The target was a DUF2249 domain-containing protein from Bacillales, and the sequence used may represent only one domain of it.

Target sequence: MELDNRGLEPPQPMLRTLQALEEAAIGDRIWIHNDRVPMFLIEELQRLGYPYQIERQTDGSAKVAIDKTVII

Starting nanobody (VHH), 122 residues: EVQLVESGGGLVQPGGSLTLSCAASGSISNAYLLAWYRQAPGKKRELVAGIINRRLLLYMDSVKGRFTISRDNAKNSVYLQMNSLRAEDTAVYYCAAFIPPPEDPNGFRGYWGQGTLVTVSS

In silico complex, binder last:
């Protein structure tokens, strides 16, 4: 699943991402594309125990892969 | 329709404490995010603390360990306990609720209060 969060005002990118993780099945991967590295979201992913990978883009945006390994 | 009204702001010395309250006129039990934001003069409004999906607590780094967000479902209210206040905490504080509208259950509609001023000054 891929979410394009570019151009959205906070907190919409974070809420859309967390809602998608809640609805995803264990073993699913979610890709997000945000205007910048989403620091609040990354901190919550760490606290919740979600594996993630950050791919910074040359235009300053960020893509993040998040693996659904826990239930939220 | 939901209306939010903040109270509890005021003038306090550094190191002091305040409790902010937010009373809602409509049910906020289905809110995906209940939050406190703040906006200092000349700065963008920023998320201070939040409750996501009625259980996940979120705090900005600068307030962790000093601020506590809580809710009282029976009173349809949200609170922000602010301890060890600093000058940089001076701002207008806003209560917010983000609720999926019936016509778009995958979206979020934001409801905001009018704000309550907190001034931390010697």
């Amino acid at each position: 699943m891929e979410l394009d969060n570019r151009g959205l005002e906070p907190p919409q990118p974070m809420l859309r991402t967390l809602q998608a993780l809640e609805e995803a099945a264990i073993g699913d991967r979610i890709w997000i594309h945000n205007d910048r590295v989403p620091m609040f979201l990354i901190e919550e992913l760490q606290r919740l125990g979600y594996p993630y990978q950050i791919e910074r883009q040359t235009d300053g945006s960020a893509k993040v892969a998040i693996d659904k390994t826990v239930i939220i | 329709e939901v209306q939010l009204v903040e109270s509890g702001g005021g003038l306090v010395q550094p190191g002091g404490s305040l409790t902010l309250s937010c009373a809602a006129s409509g049910s906020i039990s289905n809110a995906y995010l209940l939050a406190w934001y703040r906006q200092a003069p000349g700065k963008k409004r920023e998320l201070v603390a939040g409750i996501i999906n009625r259980r996940l607590l979120l705090y900005m780094d600068s307030v962790k360990g000093r601020f506590t967000i809580s809710r009282d479902n029976a009173k349809n209210s949200v609170y922000l306990q602010m301890n060890s206040l600093r000058a940089e905490d001076t701002a207008v504080y806003y209560c917010a609720a983000f609720i999926p509208p019936p016509e778009d259950p995958n979206g979020f509609r934001g409801y905001w209060g009018q704000g309550t001023l907190v001034t931390v000054s010697s």

The site was mostly helical. One stretch of the target presented hydrophobic Pro11, Met14, Leu15 and Leu18 among polar Gln12, Arg16, Gln19 and Glu22; another supplied Phe40, Glu43, Glu44, Arg47 and Leu48. Leu8 and the terminal Ile72, like Pro11, lay in loops. Numbering is sequential along each chain and follows no antibody scheme.

All structures and changes in binding described here were predicted by a computational model, and none was measured. Each variant was made from the best design so far, initially the starting nanobody, and compared with it.

## Variant 1

Binder arginine 55, in CDR2, was changed to tyrosine, and asparagine 106, in CDR3, to threonine. Arg55 had rested against target Ile72 and hydrogen-bonded to its backbone, while Asn106 only grazed target Gln19. The variant scored below the starting design. No reliable binding pose emerged; the loss of the arginine's hydrogen bond may have contributed, but the two effects could not be separated.

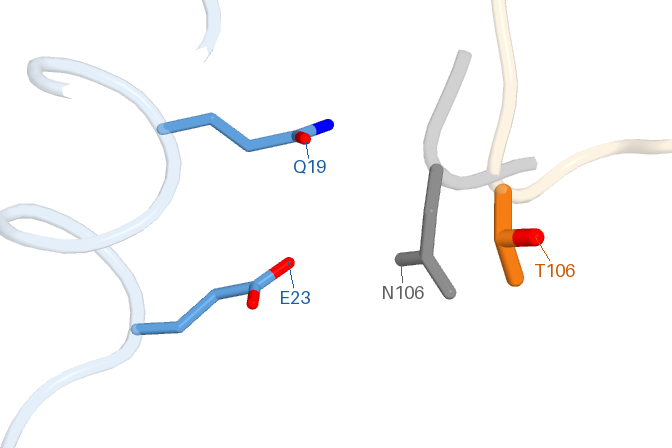
Asparagine 106 to threonine, overlaid on the earlier pose, with the old side chain gray, the new one orange and target Gln19 and Glu23 blue. Throughout, dashed lines are the polar contacts of just the one model drawn; some don't hold up in repeat predictions, and the text doesn't count them.

## Variant 2

This variant paired isoleucine 52 to valine with phenylalanine 108 to valine. Ile52, in CDR2, had touched target Leu18. Phe108, in CDR3, had lain across target Leu15, Arg16 and Gln19, with its backbone hydrogen-bonded to Gln12. The pair ranked lower and could not be placed confidently on the target. Both side chains became smaller, plausibly leaving gaps against the helix.

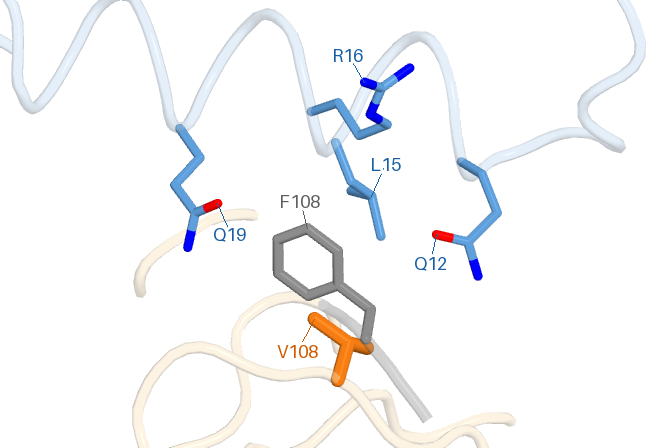
Phenylalanine 108 to valine, overlaid on the earlier pose beside target Gln12, Leu15, Arg16 and Gln19.

## Variant 3

Within CDR3, proline 102 was changed to tyrosine and phenylalanine 108 to valine. Pro102 had no steady contact with the target, whereas Phe108 covered the helix around target Leu15. The design scored below the start, and its pose was uncertain. Lost ring packing or a less constrained loop could each have been responsible.

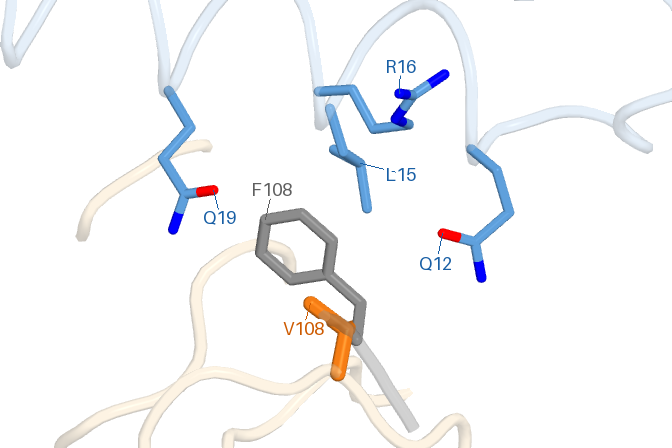
Target Gln12, Leu15, Arg16 and Gln19 around phenylalanine 108 to valine, superimposed on the earlier pose.

## Variant 4

Leucine 57 to asparagine and tyrosine 59 to methionine, both in CDR2, accompanied phenylalanine 108 to histidine. Leu57 had brushed target Glu44 and Arg47, Tyr59 had brushed target Phe40, and Phe108 had covered target Leu15, Arg16 and Gln19. The combination ranked lower, without a dependable pose. Histidine is smaller and more polar than phenylalanine and may have suited that patch less well, although its effect was not isolated.

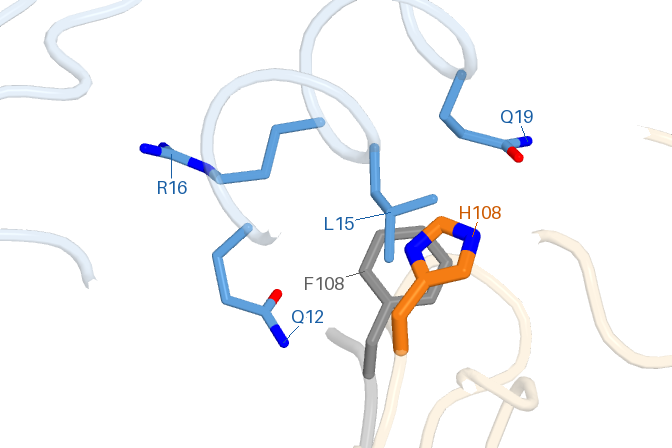
Phenylalanine 108 to histidine, with target Gln12, Leu15, Arg16 and Gln19.

## Variant 5

Tyrosine 32, in CDR1, was changed to leucine, and phenylalanine 108 to serine. Tyr32 had packed against target Leu15, Leu18 and Gln19, hydrogen-bonding to Glu22 and the Gln19 backbone; Phe108 had lain on the same helix. This variant scored below the starting design. No clear pose was found, perhaps because the helix lost two aromatic partners at once.

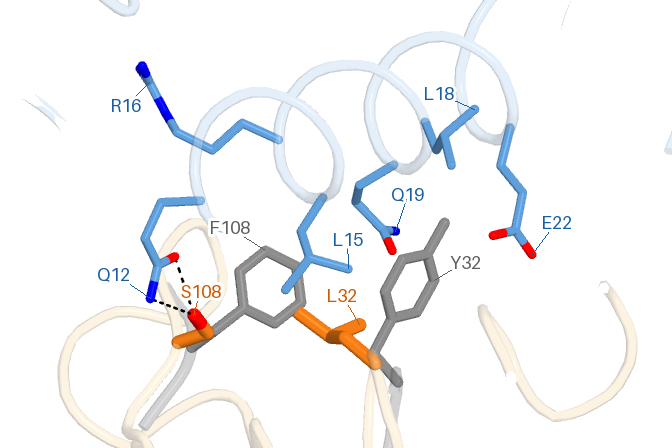
Tyrosine 32 to leucine and phenylalanine 108 to serine, with target Gln12, Leu15, Arg16, Leu18, Gln19 and Glu22.

## Variant 6

Phenylalanine 108 to isoleucine was the only substitution, replacing the ring that lay on target Leu15, Arg16 and Gln19. It ranked lower, and the complex could not be modelled with confidence. Hydrophobicity alone therefore seemed insufficient here: a branched side chain probably could not cover the surface that the flat ring had spanned.

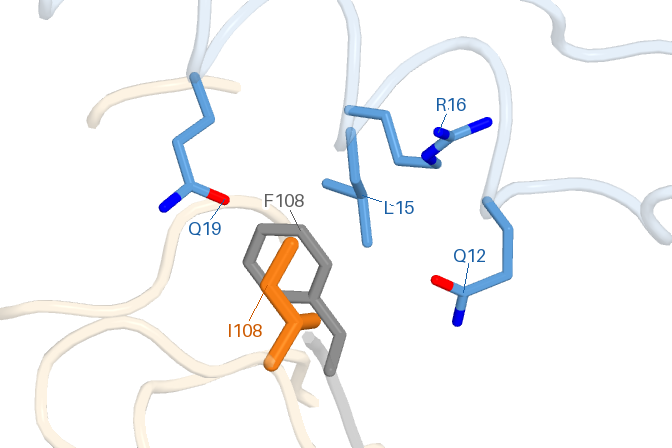
Phenylalanine 108 to isoleucine beside target Gln12, Leu15, Arg16 and Gln19.

## Variant 7

The substitutions were arginine 55 to aspartate, leucine 56 to tyrosine and phenylalanine 108 to leucine. On the target, the original residues had contacted Ile72, Leu48 and the Leu15 patch, respectively. Together they scored below the start and gave no reliable pose. Charge reversal near target Glu22, added bulk at binder position 56 and loss of the phenyl ring were all possible causes.

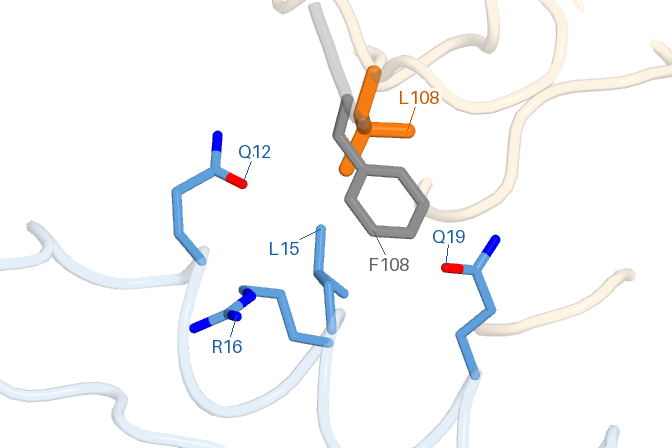
Phenylalanine 108 to leucine, overlaid on the earlier pose with target Gln12, Leu15, Arg16 and Gln19.

## Variant 8

Asparagine 53 to isoleucine was combined with leucine 56 to histidine and phenylalanine 108 to tyrosine. Asn53, in CDR2, had hydrogen-bonded to target Glu22, Leu56 had met target Leu48, and Phe108 had covered target Leu15, Arg16 and Gln19. The result ranked lower, with its placement unresolved. Isoleucine cannot make the asparagine's side-chain hydrogen bond, so the conservative change to tyrosine was not necessarily the cause.

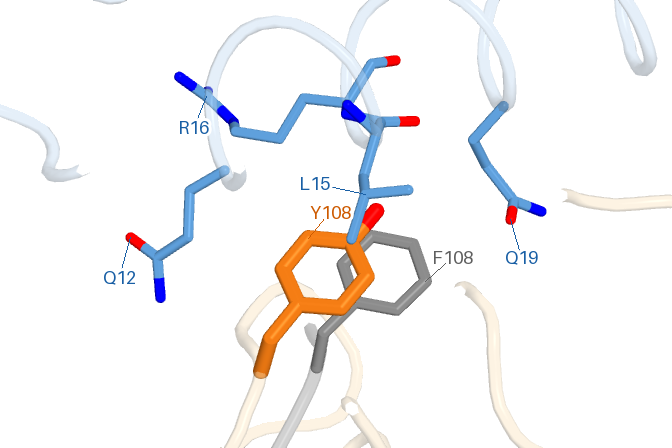
Phenylalanine 108 to tyrosine among target Gln12, Leu15, Arg16 and Gln19.

## Variant 9

Binder asparagine 53, a hydrogen-bond partner of target Glu22, was changed to tyrosine on its own. The variant scored below the starting design and lacked a trustworthy pose. Tyrosine can also donate a hydrogen bond, but its much longer reach probably did not suit the spacing to the glutamate.

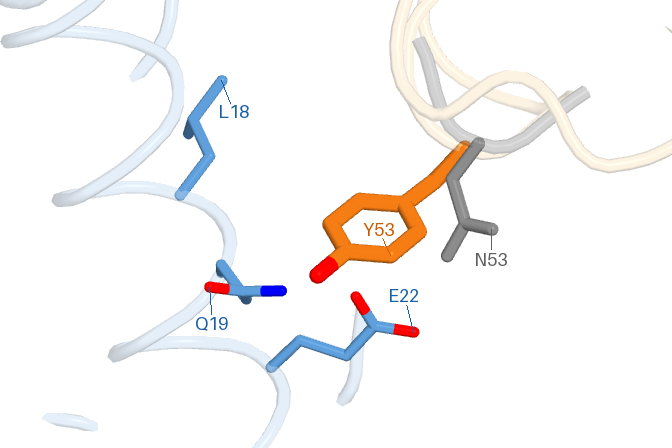
Asparagine 53 to tyrosine, superimposed on the earlier pose near target Leu18, Gln19 and Glu22.

## Variant 10

Tyrosine 32 to tryptophan replaced the binder ring that touched target Leu15, Leu18 and Gln19 and hydrogen-bonded to Glu22 and the Gln19 backbone. The substitution ranked lower, leaving the starting nanobody as the best design so far. No confident arrangement was obtained, but the larger indole may have been difficult to fit against the helix.

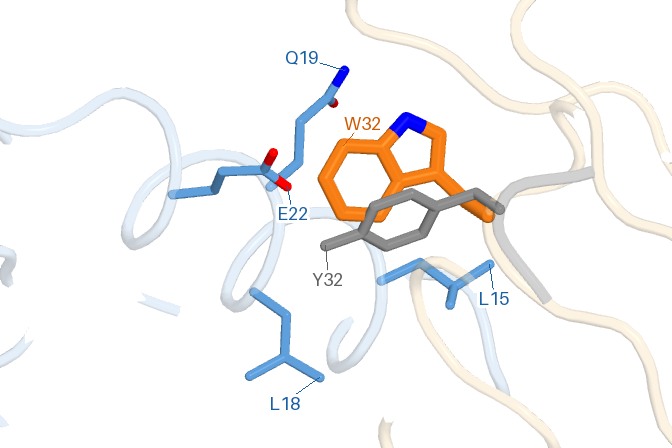
Tyrosine 32 to tryptophan, with target Leu15, Leu18, Gln19 and Glu22.

## Variant 11

In CDR3, glycine 107, which had no consistent target contact, was changed to leucine. This variant scored above the start and became the best design so far. Leu107 only grazed target Gln12, but binder Arg55 gained a salt bridge to target Glu22, and binder Phe108 gained packing against Gln12. Replacing a flexible glycine may have steadied the loop, since the new direct contact seemed too light to explain the result.

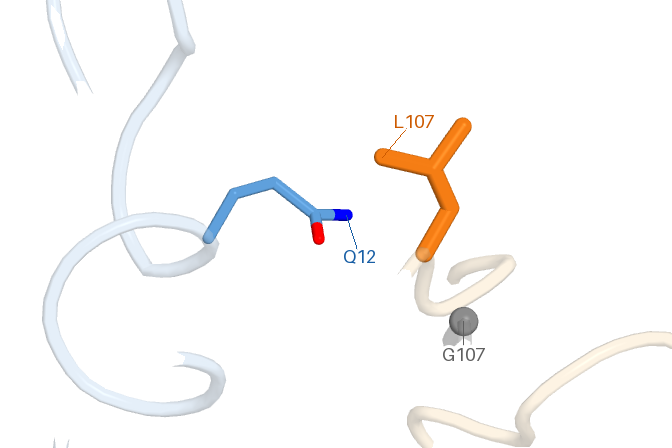
Glycine 107 to leucine beside target Gln12.

## Variant 12

With Leu107 carried forward, phenylalanine 108 was changed to glutamate. Its ring had packed against target Gln12, Leu15, Arg16 and Gln19. The variant ranked far lower and had no dependable pose. Although glutamate could in principle pair with target Arg16, losing the ring and placing a charge beside Leu15 probably outweighed any such attraction.

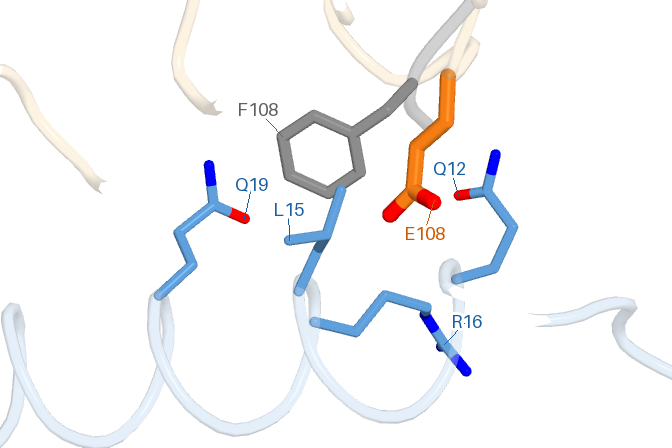
Phenylalanine 108 to glutamate, overlaid on the earlier pose with target Gln12, Leu15, Arg16 and Gln19.

## Variant 13

Asparagine 106 to serine altered a CDR3 residue in glancing contact with target Arg16 and Gln19. It scored about level with the best design so far and was not retained. Serine brushed the same residues, suggesting that either small polar side chain suited this peripheral position.

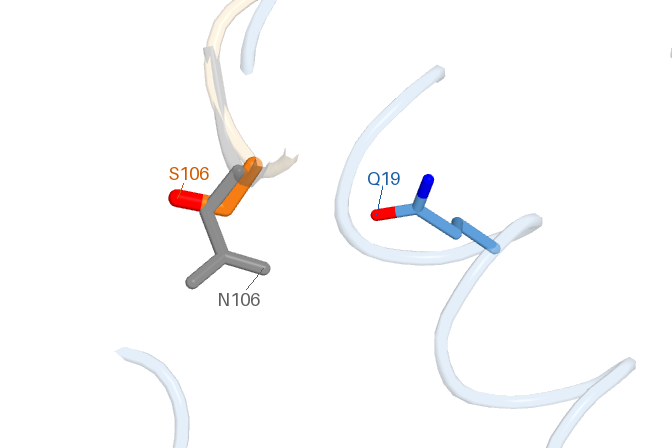
Asparagine 106 to serine near target Gln19.

## Variant 14

Tyrosine 32 to phenylalanine, leucine 33 to phenylalanine and arginine 55 to histidine were introduced together. Tyr32 had touched target Leu15 and Gln19, hydrogen-bonding to Glu22 and the Gln19 backbone, and its CDR1 neighbour Leu33 had met target Pro11 and Leu15. Arg55 had engaged target Glu22 and Ile72.

The variant ranked higher, and all three substitutions were kept. Phe32 lost the hydroxyl's hydrogen bonds but lay against target Leu18 as well as Leu15 and Gln19, while Phe33 additionally reached target Met14. His55 hydrogen-bonded to target Glu22 in place of the salt bridge and still touched Ile72, without the backbone bond. Fuller hydrophobic packing may have outweighed the polar losses, though no single substitution could be credited.

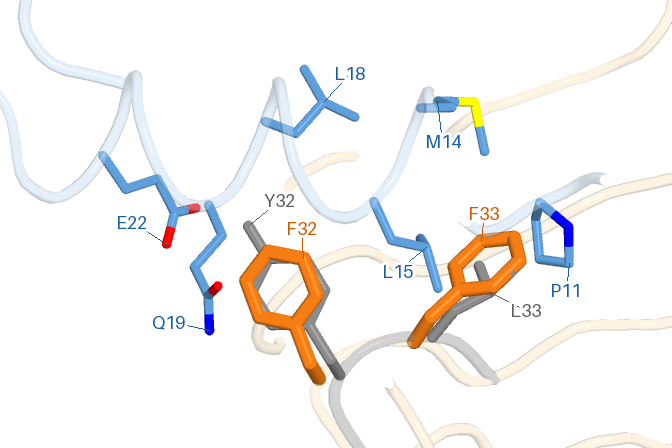
Tyrosine 32 and leucine 33 each to phenylalanine, with target Pro11, Met14, Leu15, Leu18, Gln19 and Glu22.

## Variant 15

Binder leucine 56, which rested against target Leu48, was changed to valine. The design scored far below the best so far. Val56 no longer reached Leu48 and only skimmed target Glu44, suggesting that leucine's extra length was needed to make this hydrophobic contact.

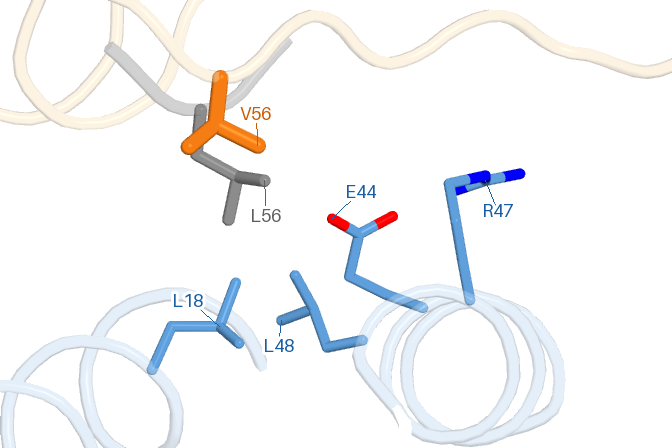
Leucine 56 to valine, with target Leu18, Glu44, Arg47 and Leu48.

## Variant 16

Phenylalanine 32 to threonine was paired with leucine 58 to phenylalanine. Phe32 had covered target Leu15, Leu18 and Gln19, and Leu58, in CDR2, had sat among target Met14, Phe40 and Glu44. This pair ranked far lower and could not be positioned reliably. Threonine may have left a gap, the new ring may have crowded its neighbours, or both.

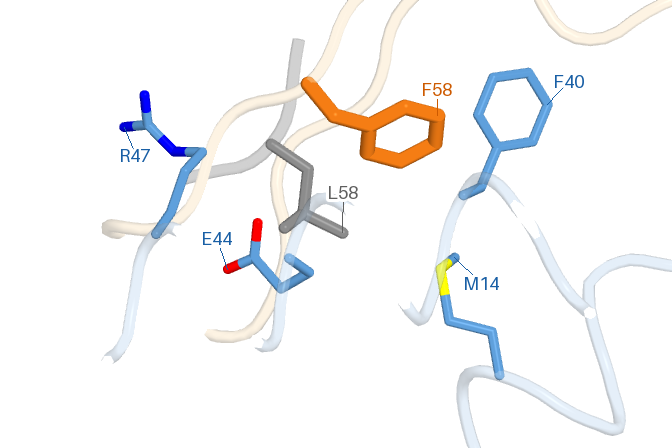
Leucine 58 to phenylalanine among target Met14, Phe40, Glu44 and Arg47.

## Variant 17

Phenylalanine 32 was changed to tryptophan and phenylalanine 108 to lysine. Both binder rings had contacted target Leu15 and Gln19, the first also touching Leu18 and the second Arg16. The variant scored far below the best design so far, with no clear pose. Tryptophan had already been unfavorable alone, and lysine may have added repulsion from target Arg16 to the loss of ring packing.

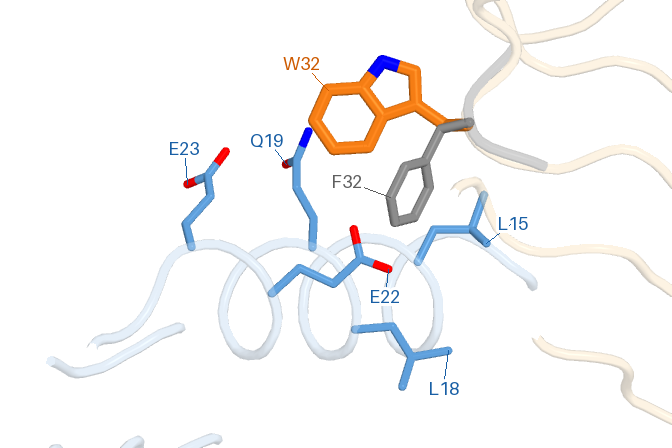
Phenylalanine 32 to tryptophan, overlaid on the earlier pose with target Leu15, Leu18, Gln19, Glu22 and Glu23.

## Variant 18

Phenylalanine 33 to tyrosine came with proline 105 to lysine. Phe33 had packed against target Pro11, Met14 and Leu15, while Pro105, in CDR3, had just brushed target Gln19. The design ranked higher, and both substitutions were carried forward. Tyr33 kept the same partners and Lys105 made no lasting contact, so the contacts did not explain the gain, and neither substitution was tested alone.

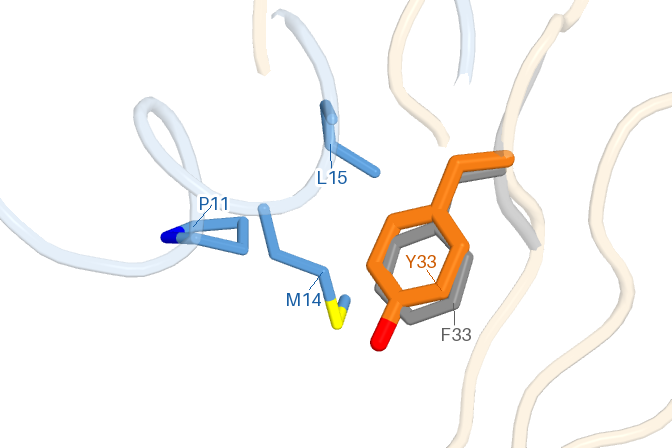
Phenylalanine 33 to tyrosine beside target Pro11, Met14 and Leu15.

## Variant 19

Leucine 107 was changed to threonine and phenylalanine 108 to glutamate. By this stage Leu107 packed against target Leu8 and Gln12, while Phe108 still covered target Leu15, Arg16 and Gln19. The pair scored far below the best design so far and yielded no reliable pose. The glutamate had caused a large drop alone in variant 12, so the threonine's share remained unknown.

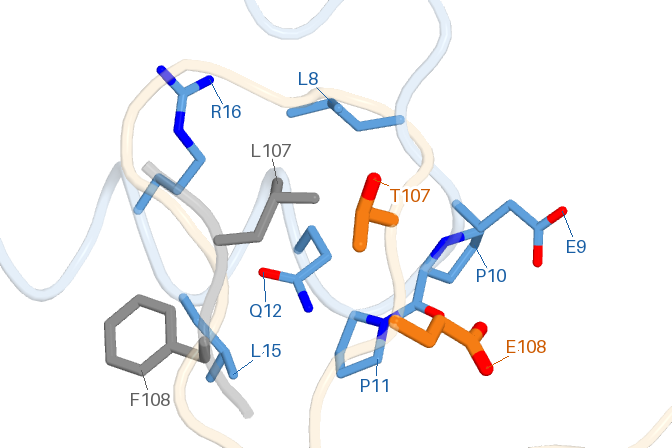
Leucine 107 to threonine and phenylalanine 108 to glutamate, overlaid on the earlier pose with target residues including Leu8, Pro11, Gln12, Leu15 and Arg16.

## The resulting design and the target's preferences

Variant 18 was the best design overall and ranked far higher than the start, although its predicted interface was only moderately confident. It carried Phe32, Tyr33, His55, Lys105 and Leu107 in place of the original residues.

Final sequence: EVQLVESGGGLVQPGGSLTLSCAASGSISNAFYLAWYRQAPGKKRELVAGIINRHLLLYMDSVKGRFTISRDNAKNSVYLQMNSLRAEDTAVYYCAAFIPPPEDKNLFRGYWGQGTLVTVSS

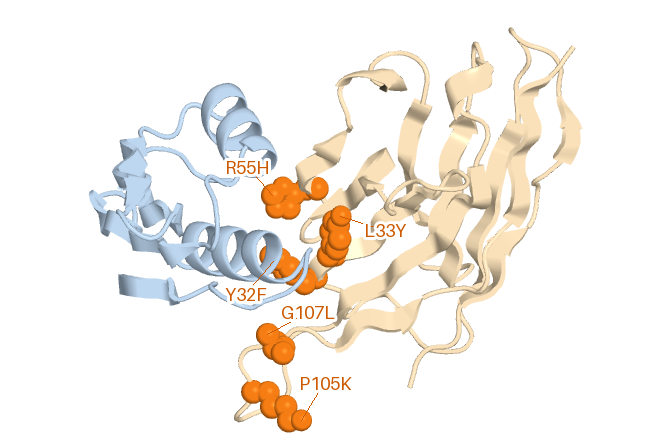
The whole final complex, with the target pale blue, the binder pale orange and side chains that differ from the start as orange spheres.

The predictions favored aromatic cover over the target surface around Pro11, Met14, Leu15 and Leu18. The evidence was clearest for phenylalanine at binder position 108: isoleucine and glutamate each ranked lower alone, as did every combination that replaced it. Position 32 suited a six-membered ring and appeared not to need a hydroxyl, while position 33 accepted phenylalanine or tyrosine within higher-ranking combinations. Binder Phe98 also lay on this patch but was never varied. Leucine was preferred to glycine at position 107, whereas position 106 tolerated asparagine or serine.

In CDR2, the predictions favored leucine at position 56 to reach target Leu48, and compact, polar asparagine at 53 to hydrogen-bond with target Glu22. In the final model, binder Leu58 met target Met14, Phe40 and Glu44, framework Leu47 also met Phe40, and binder His55 retained only its packing against target Ile72; these contributions were not isolated. The changes to avoid, as modelled, were removing the ring or introducing a charge at binder position 108, enlarging 32 to tryptophan, placing bulky tyrosine at 53 and shortening 56 to valine.